# Shaping a minibinder for a HAD-IA family hydrolase

Our target was a HAD-IA family hydrolase from Actinomycetota: MAVKAVILDVDGTLMDTNYLHTEAWWRAFEEVGQRAPRAAIHKEVGKGSDLLVPEFVEGEEAQGKVSDLHGEQYMAMQEYGLPLPGAKELVAALVERGYGVWFATSAEPQELEHHMQLLEAEGRIQGVVSSGDVENSKPAPDLFQEALDRAGVAADEAVAVGDSIWDVQAAKAANIRTIGVLSGGAYDEEALKVAGAVAVYDNCAALLESGFPEEE

We began with this 70-residue minibinder: MTSQREYNALLRAMKRAIKEKDFSATKDIQRAYARIFNELEDIEDKIILMRAQRAYYRARKKDRKAKKAQ

In silico complex, binder last:
Amino acid sequence: MAVKAVILDVDGTLMDTNYLHTEAWWRAFEEVGQRAPRAAIHKEVGKGSDLLVPEFVEGEEAQGKVSDLHGEQYMAMQEYGLPLPGAKELVAALVERGYGVWFATSAEPQELEHHMQLLEAEGRIQGVVSSGDVENSKPAPDLFQEALDRAGVAADEAVAVGDSIWDVQAAKAANIRTIGVLSGGAYDEEALKVAGAVAVYDNCAALLESGFPEEE
Amino acid sequence: MTSQREYNALLRAMKRAIKEKDFSATKDIQRAYARIFNELEDIEDKIILMRAQRAYYRARKKDRKAKKAQ
């Protein structure tokens, strides 16, 4: 089937923010007396906070406090989150070629304004589905299924791009084939392919050079 | 090509659906949105349309949630 829509993850795929989220979680955990290696936290980035936090913190009250602290810590650092190599160029090229471009992100609505501005996406992409738009976060299919529904396309007319196994699993659960990128730093090519990615590239610049989404 | 009339009609349909809490025409709105958004050339018109679409889906989610609570 010809591709009509491209559904893009944001953190670690388009925006260099995985390490900011990792540090924000680490600081939040420290404030409630929990210590976890940053590498372990990094592998969980991309999940919704409702799935990430219980991996490290027990108790509903502590979990709620940590989630609030993460939000505060991340927002204080978000100005350091810049586009990854080729991210703006890929978005612009896909839009110019006439694809329906959608972001499917675990990001909270207030995080999204920064991303949209730096990626120059507002008024250019067709839309965004964020954590506030769905009931279940990645790796559940909800974000990708909602993007398909709003784009008005069948699953085999879309392709997804993500940097984590959470993206690949969520897109696969929505029957969307997924391209992996290594730019998020948490997963290698083998991990992404085992999760179900049909191809893996170093970053958006490499993906753009491949002629994506045609021939892929 | 999208006319001013088609663009304005889509905006009004989304605003009306929100006001009346009637989201039964979502599939028709989706089709019109995808075509009109891609055919527009004015970036300010695209921004207005995208924001209207976000408002539409936010209102629809709120309405579905309220109806589940009944």

The site centered on the target's Glu122 to Gly127, a loop running into a strand, along with helical residues around Asp133 and Arg150. The binder met it with its second and third helices. All structures and binding effects here were predicted by computation, not measured in a laboratory. Each mutation was made in, and compared with, the best design so far, which we called the reference.

## Round 1: Phenylalanine 37 to isoleucine

Phe37, on binder helix 2, lay against the target's Arg124, Ile125 and Gln126. With isoleucine introduced, the predicted verdict was severe impairment. No reliable bound arrangement emerged; perhaps the smaller, branched side chain could not cover the loop as a flat ring did.

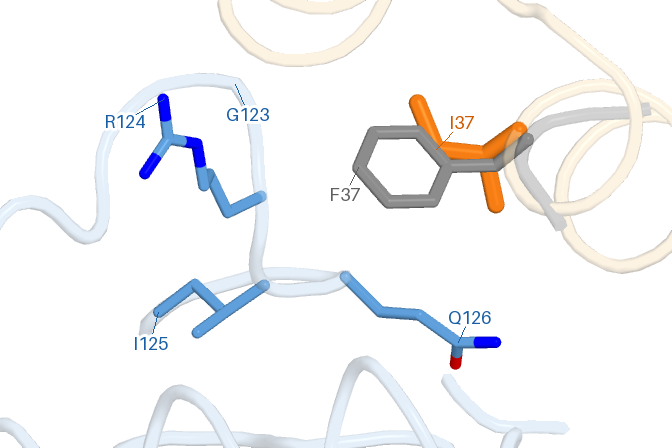
Phenylalanine 37 (gray) to isoleucine (orange), with target Gly123 through Gln126 (blue). Here and below, any dashes link polar atoms that lie close in one sampled model; the text follows the consensus of the predictions, so the two can differ.

## Round 2: Phenylalanine 37 to tyrosine

Tyrosine kept the ring that met this loop and added a hydroxyl. Versus the reference, it was predicted to bind far worse. The complex became uncertain, suggesting that the ring's tip needed to stay nonpolar.

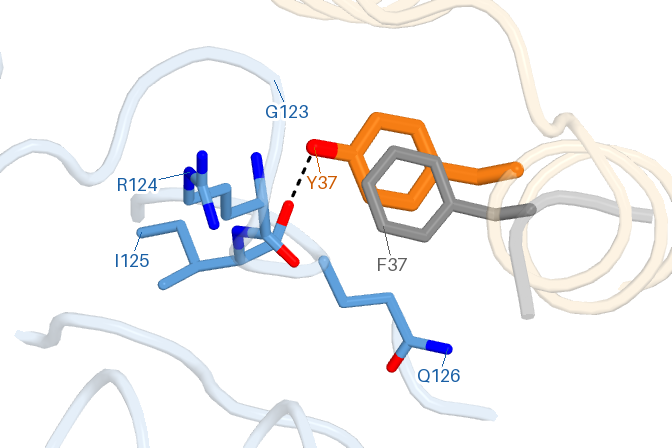
Phenylalanine 37 to tyrosine, beside target Gly123 through Gln126.

## Round 3: Methionine 50 to leucine

Over on binder helix 3, Met50 rested on the target's Ile125 and Gly127. The leucine variant looked, in the modelling, like a much worse binder than the reference. It could not be placed with confidence. Both residues are hydrophobic, so methionine's reach and flexibility probably mattered.

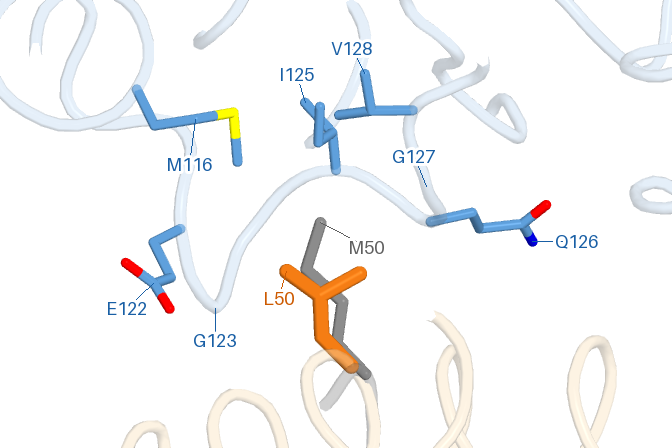
Methionine 50 to leucine, among target residues including Met116, Ile125 and Gly127.

## Round 4: Alanine 34 to glutamine

Ala34, on binder helix 2, only grazed the target's Gln126 and Ala151. After mutation to glutamine, the binder showed a large loss in predicted affinity. No dependable complex remained, possibly because a long polar side chain found neither room nor a hydrogen-bonding partner.

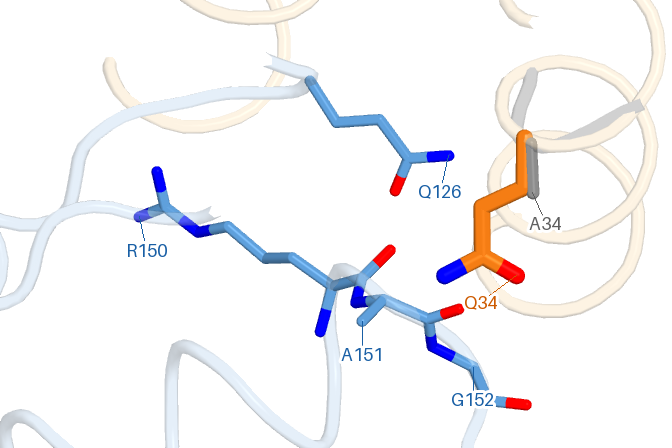
Alanine 34 to glutamine, overlaid on the earlier pose, with target Gln126, Arg150 and Ala151.

## Round 5: Isoleucine 47 to leucine

Ile47, on binder helix 3, leaned on the target's Glu122. Predicted binding after the switch to leucine was reduced.

Leu47 touched target Glu122 and Gly123. Elsewhere, binder Gln30 reached target Gly152, and binder Gln53 hydrogen-bonded to target Arg150. But the binder lost Met50's contact with Ile125, Arg51's salt bridge to Glu122 and Lys61's hydrogen bond to the Gly132 backbone on the target. Moving the side chain's branch may have shifted the interface into a poorer fit.

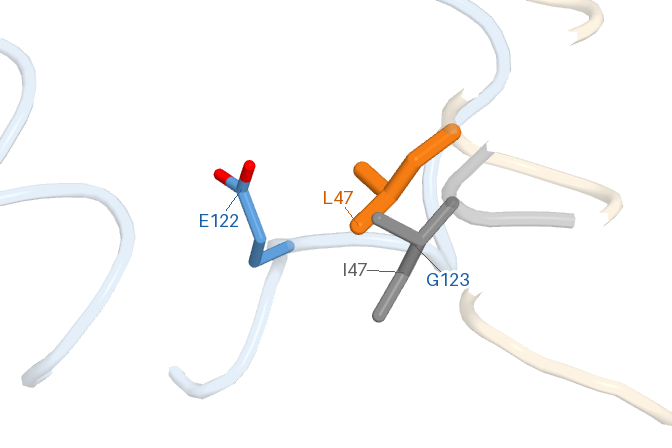
Isoleucine 47 to leucine, beside target Glu122 and Gly123.

## Round 6: Tyrosine 57 to glutamine

Farther along binder helix 3, Tyr57 lay against the target's Arg150. With glutamine introduced, the computed verdict was a major impairment of binding. The binder's placement became unclear. Aromatic rings pair well with arginine's flat, charged end, and glutamine probably could not replace that surface.

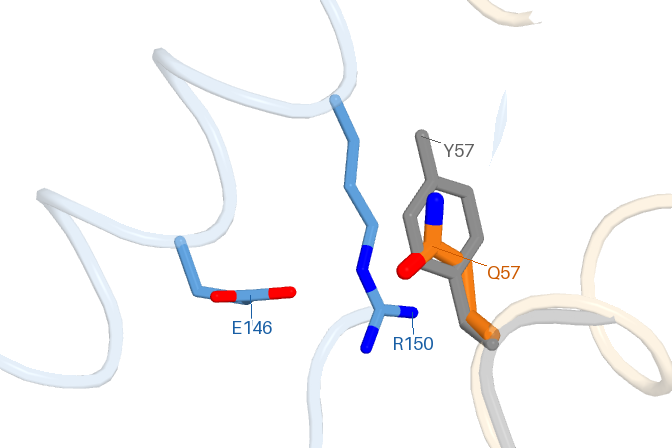
Tyrosine 57 to glutamine, overlaid on the earlier pose, with target Glu146 and Arg150.

## Round 7: Lysine 46 to glutamine

Lys46, also on binder helix 3, touched the target's Gly123. Versus the reference, still our starting design, the glutamine variant was expected to bind far worse. It gave no trustworthy complex. Lysine's length or charge may have mattered, though its modest contact did not explain so large a drop.

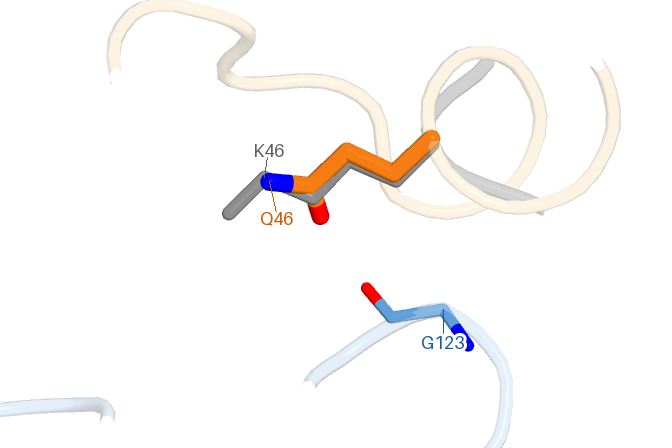
Lysine 46 to glutamine, beside target Gly123.

## Round 8: Arginine 5 to glutamate

Arg5 sat on binder helix 1, with no lasting target contact. The glutamate variant looked like a better binder in the predictions, and it became the reference. Glu5 made no steady contact either, so the interface offered no explanation. One possibility was helix stabilization, since negative charge suits a helix's amino-terminal end.

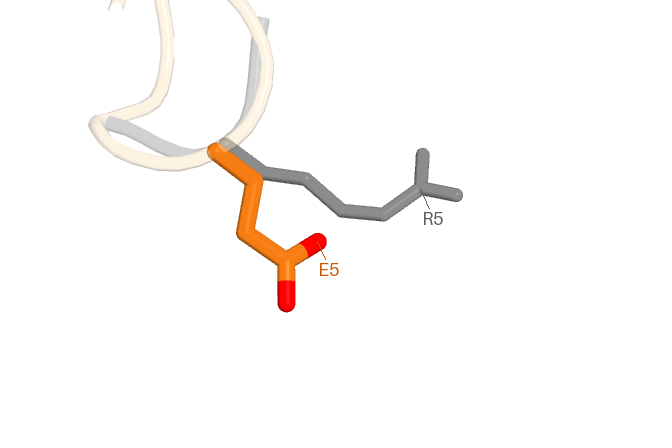
Arginine 5 to glutamate, with no target residue near enough to draw.

## Round 9: Phenylalanine 37 to glutamate

With Glu5 carried forward, glutamate replaced the binder's ring beside target Arg124, Ile125 and Gln126. Afterward, the binder showed a steep loss in computed affinity. No convincing arrangement was found. The mutation likely sacrificed nonpolar packing while putting a charge where water had poor access.

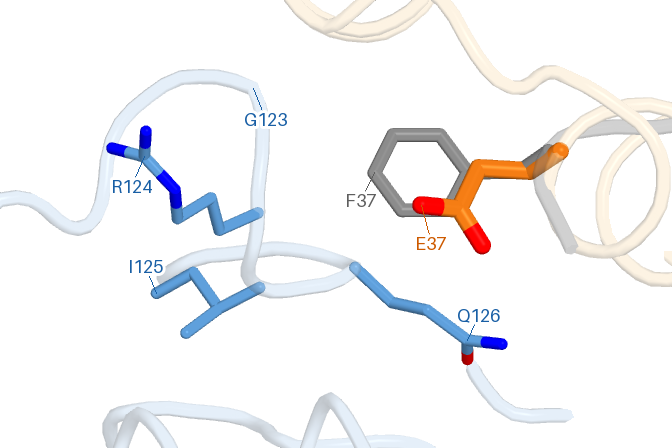
Phenylalanine 37 to glutamate, overlaid on the earlier pose, with target Gly123 through Gln126.

## Round 10: Methionine 50 to lysine

In this reference, binder Met50 touched the target's Glu122, Ile125 and Gly127. Modelled binding after the change to lysine was sharply reduced.

Lys50 formed a salt bridge with target Glu122 and rested against Gln126 and Gly127, leaving Ile125. Meanwhile, binder Arg51 lost its own bridge to Glu122, and binder Lys61 lost a hydrogen bond to the target's Val134 backbone. Binder Gln30 and Gln53 gained the same contacts as in round 5. The new salt bridge apparently just displaced an existing one, at the cost of hydrophobic packing.

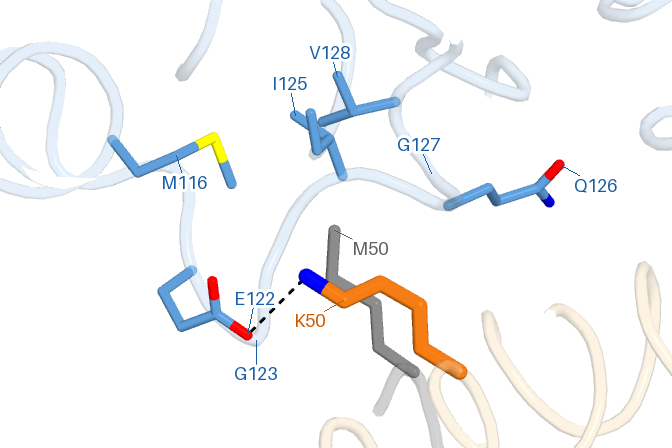
Methionine 50 to lysine, among target residues including Glu122, Ile125, Gln126 and Gly127.

## Round 11: Tyrosine 57 to glutamate

Here an acid replaced the binder ring that rested on target Arg150. The predicted verdict for binding was heavy impairment. Although glutamate can pair with arginine, no well-defined complex emerged. Losing the ring was the likely cause, perhaps compounded by repulsion from the target's nearby Glu146.

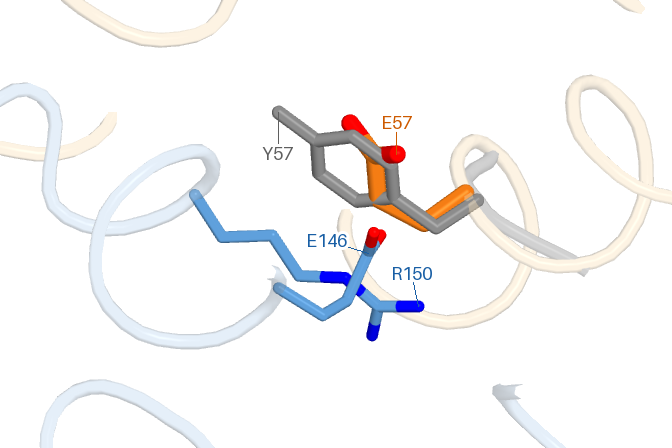
Tyrosine 57 to glutamate, overlaid on the earlier pose, with target Glu146 and Arg150.

## Round 12: Glutamine 30 to glutamate

Gln30, on binder helix 2, hydrogen-bonded to the backbone of target Asp149. Versus the reference, the glutamate variant was computed to bind much worse. Its position on the target was unresolved. Glutamine can donate a hydrogen bond to a backbone carbonyl, whereas charged glutamate cannot, which plausibly made the difference.

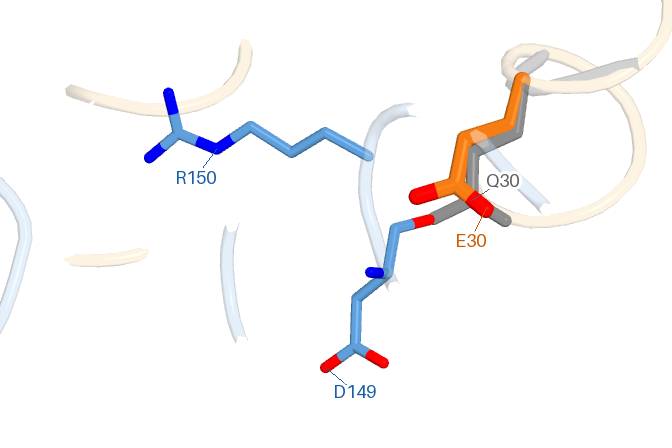
Glutamine 30 to glutamate, overlaid on the earlier pose, with target Asp149 and Arg150.

## Round 13: Alanine 34 to valine

Binder Ala34 now just brushed the target's Gln126. The valine variant looked like a far better binder in the modelling, and became the reference, with Glu5 retained.

Val34 lightly touched target Gln126, Arg150 and Ala151. Binder Gln30 moved its hydrogen bond from the backbone of target Asp149 to that of Arg150, and binder Met50 reached target Met116. Valine's own contacts were slight, so this compact nonpolar group may have helped by seating the helices better, where the longer, polar glutamine could not.

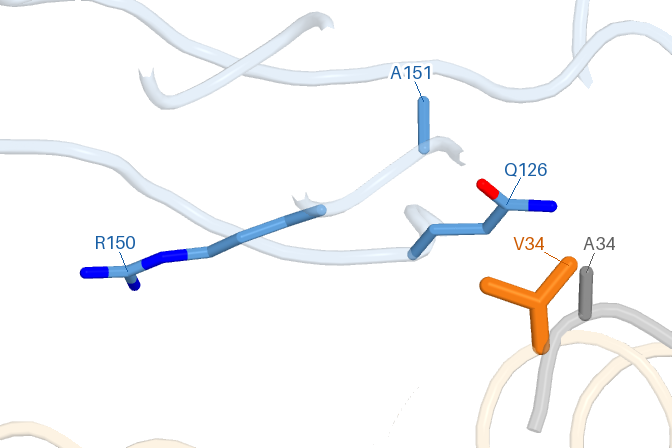
Alanine 34 to valine, beside target Gln126, Arg150 and Ala151.

## Round 14: Isoleucine 47 to histidine

Binder Ile47 still leaned on target Glu122. After mutation to histidine, the binder showed a loss in predicted affinity relative to the new reference. His47 touched the same residue, so the contacts did not explain the loss. Together with leucine, it suggested a preference for isoleucine's particular shape.

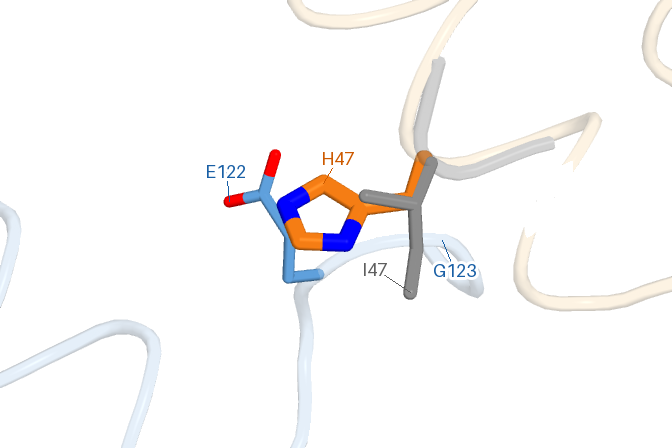
Isoleucine 47 to histidine, beside target Glu122 and Gly123.

## Round 15: Tyrosine 57 to lysine

Binder Tyr57 still lay on target Arg150. Expected binding after the change to lysine was greatly reduced. The binder could not be reliably positioned. Like charges may have repelled, but since neutral and acidic replacements also fared badly, the missing ring was the simplest explanation.

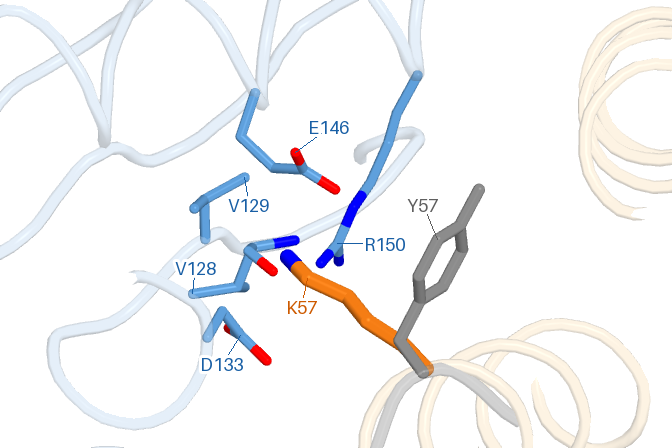
Tyrosine 57 to lysine, overlaid on the earlier pose, with target residues including Asp133, Glu146 and Arg150.

## What this target wanted

The best design combined arginine 5 to glutamate with alanine 34 to valine: MTSQEEYNALLRAMKRAIKEKDFSATKDIQRAYVRIFNELEDIEDKIILMRAQRAYYRARKKDRKAKKAQ

It was predicted to bind far better than the start, with a confidently modelled interface.

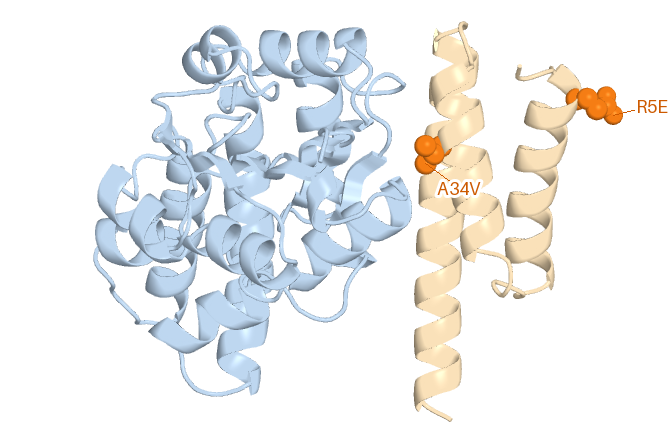
The final complex, with the target pale blue, the binder pale orange and the changed side chains, Glu5 and Val34, as orange spheres.

At the target's loop, the predictions favored closely fitted binder side chains: an unsubstituted ring at Phe37, a flexible nonpolar chain at Met50, a branched one at Ile47 and a long basic one at Lys46. Near target Arg150, they favored the binder's aromatic Tyr57, compact nonpolar Val34 and hydrogen-bond donor Gln30. Away from the interface, they preferred glutamate to arginine at position 5.

Polar contacts surrounded these positions, though no round tested them. Binder Tyr33, Asn38 and Gln53 hydrogen-bonded to target Gln126, and binder Lys61 to the target's Gly132 backbone. Salt bridges joined binder Arg51 and Arg54 to target Glu122, binder Arg60 to target Glu146, and binder Lys68 to target Glu135.

The predictions argued against removing either ring at 37 or 57, placing a long polar side chain at 34, or introducing the charges tried at 30, 37, 50 and 57. Even conservative swaps at 37, 47 and 50 were disfavored, so side-chain shape appeared to matter alongside chemical class.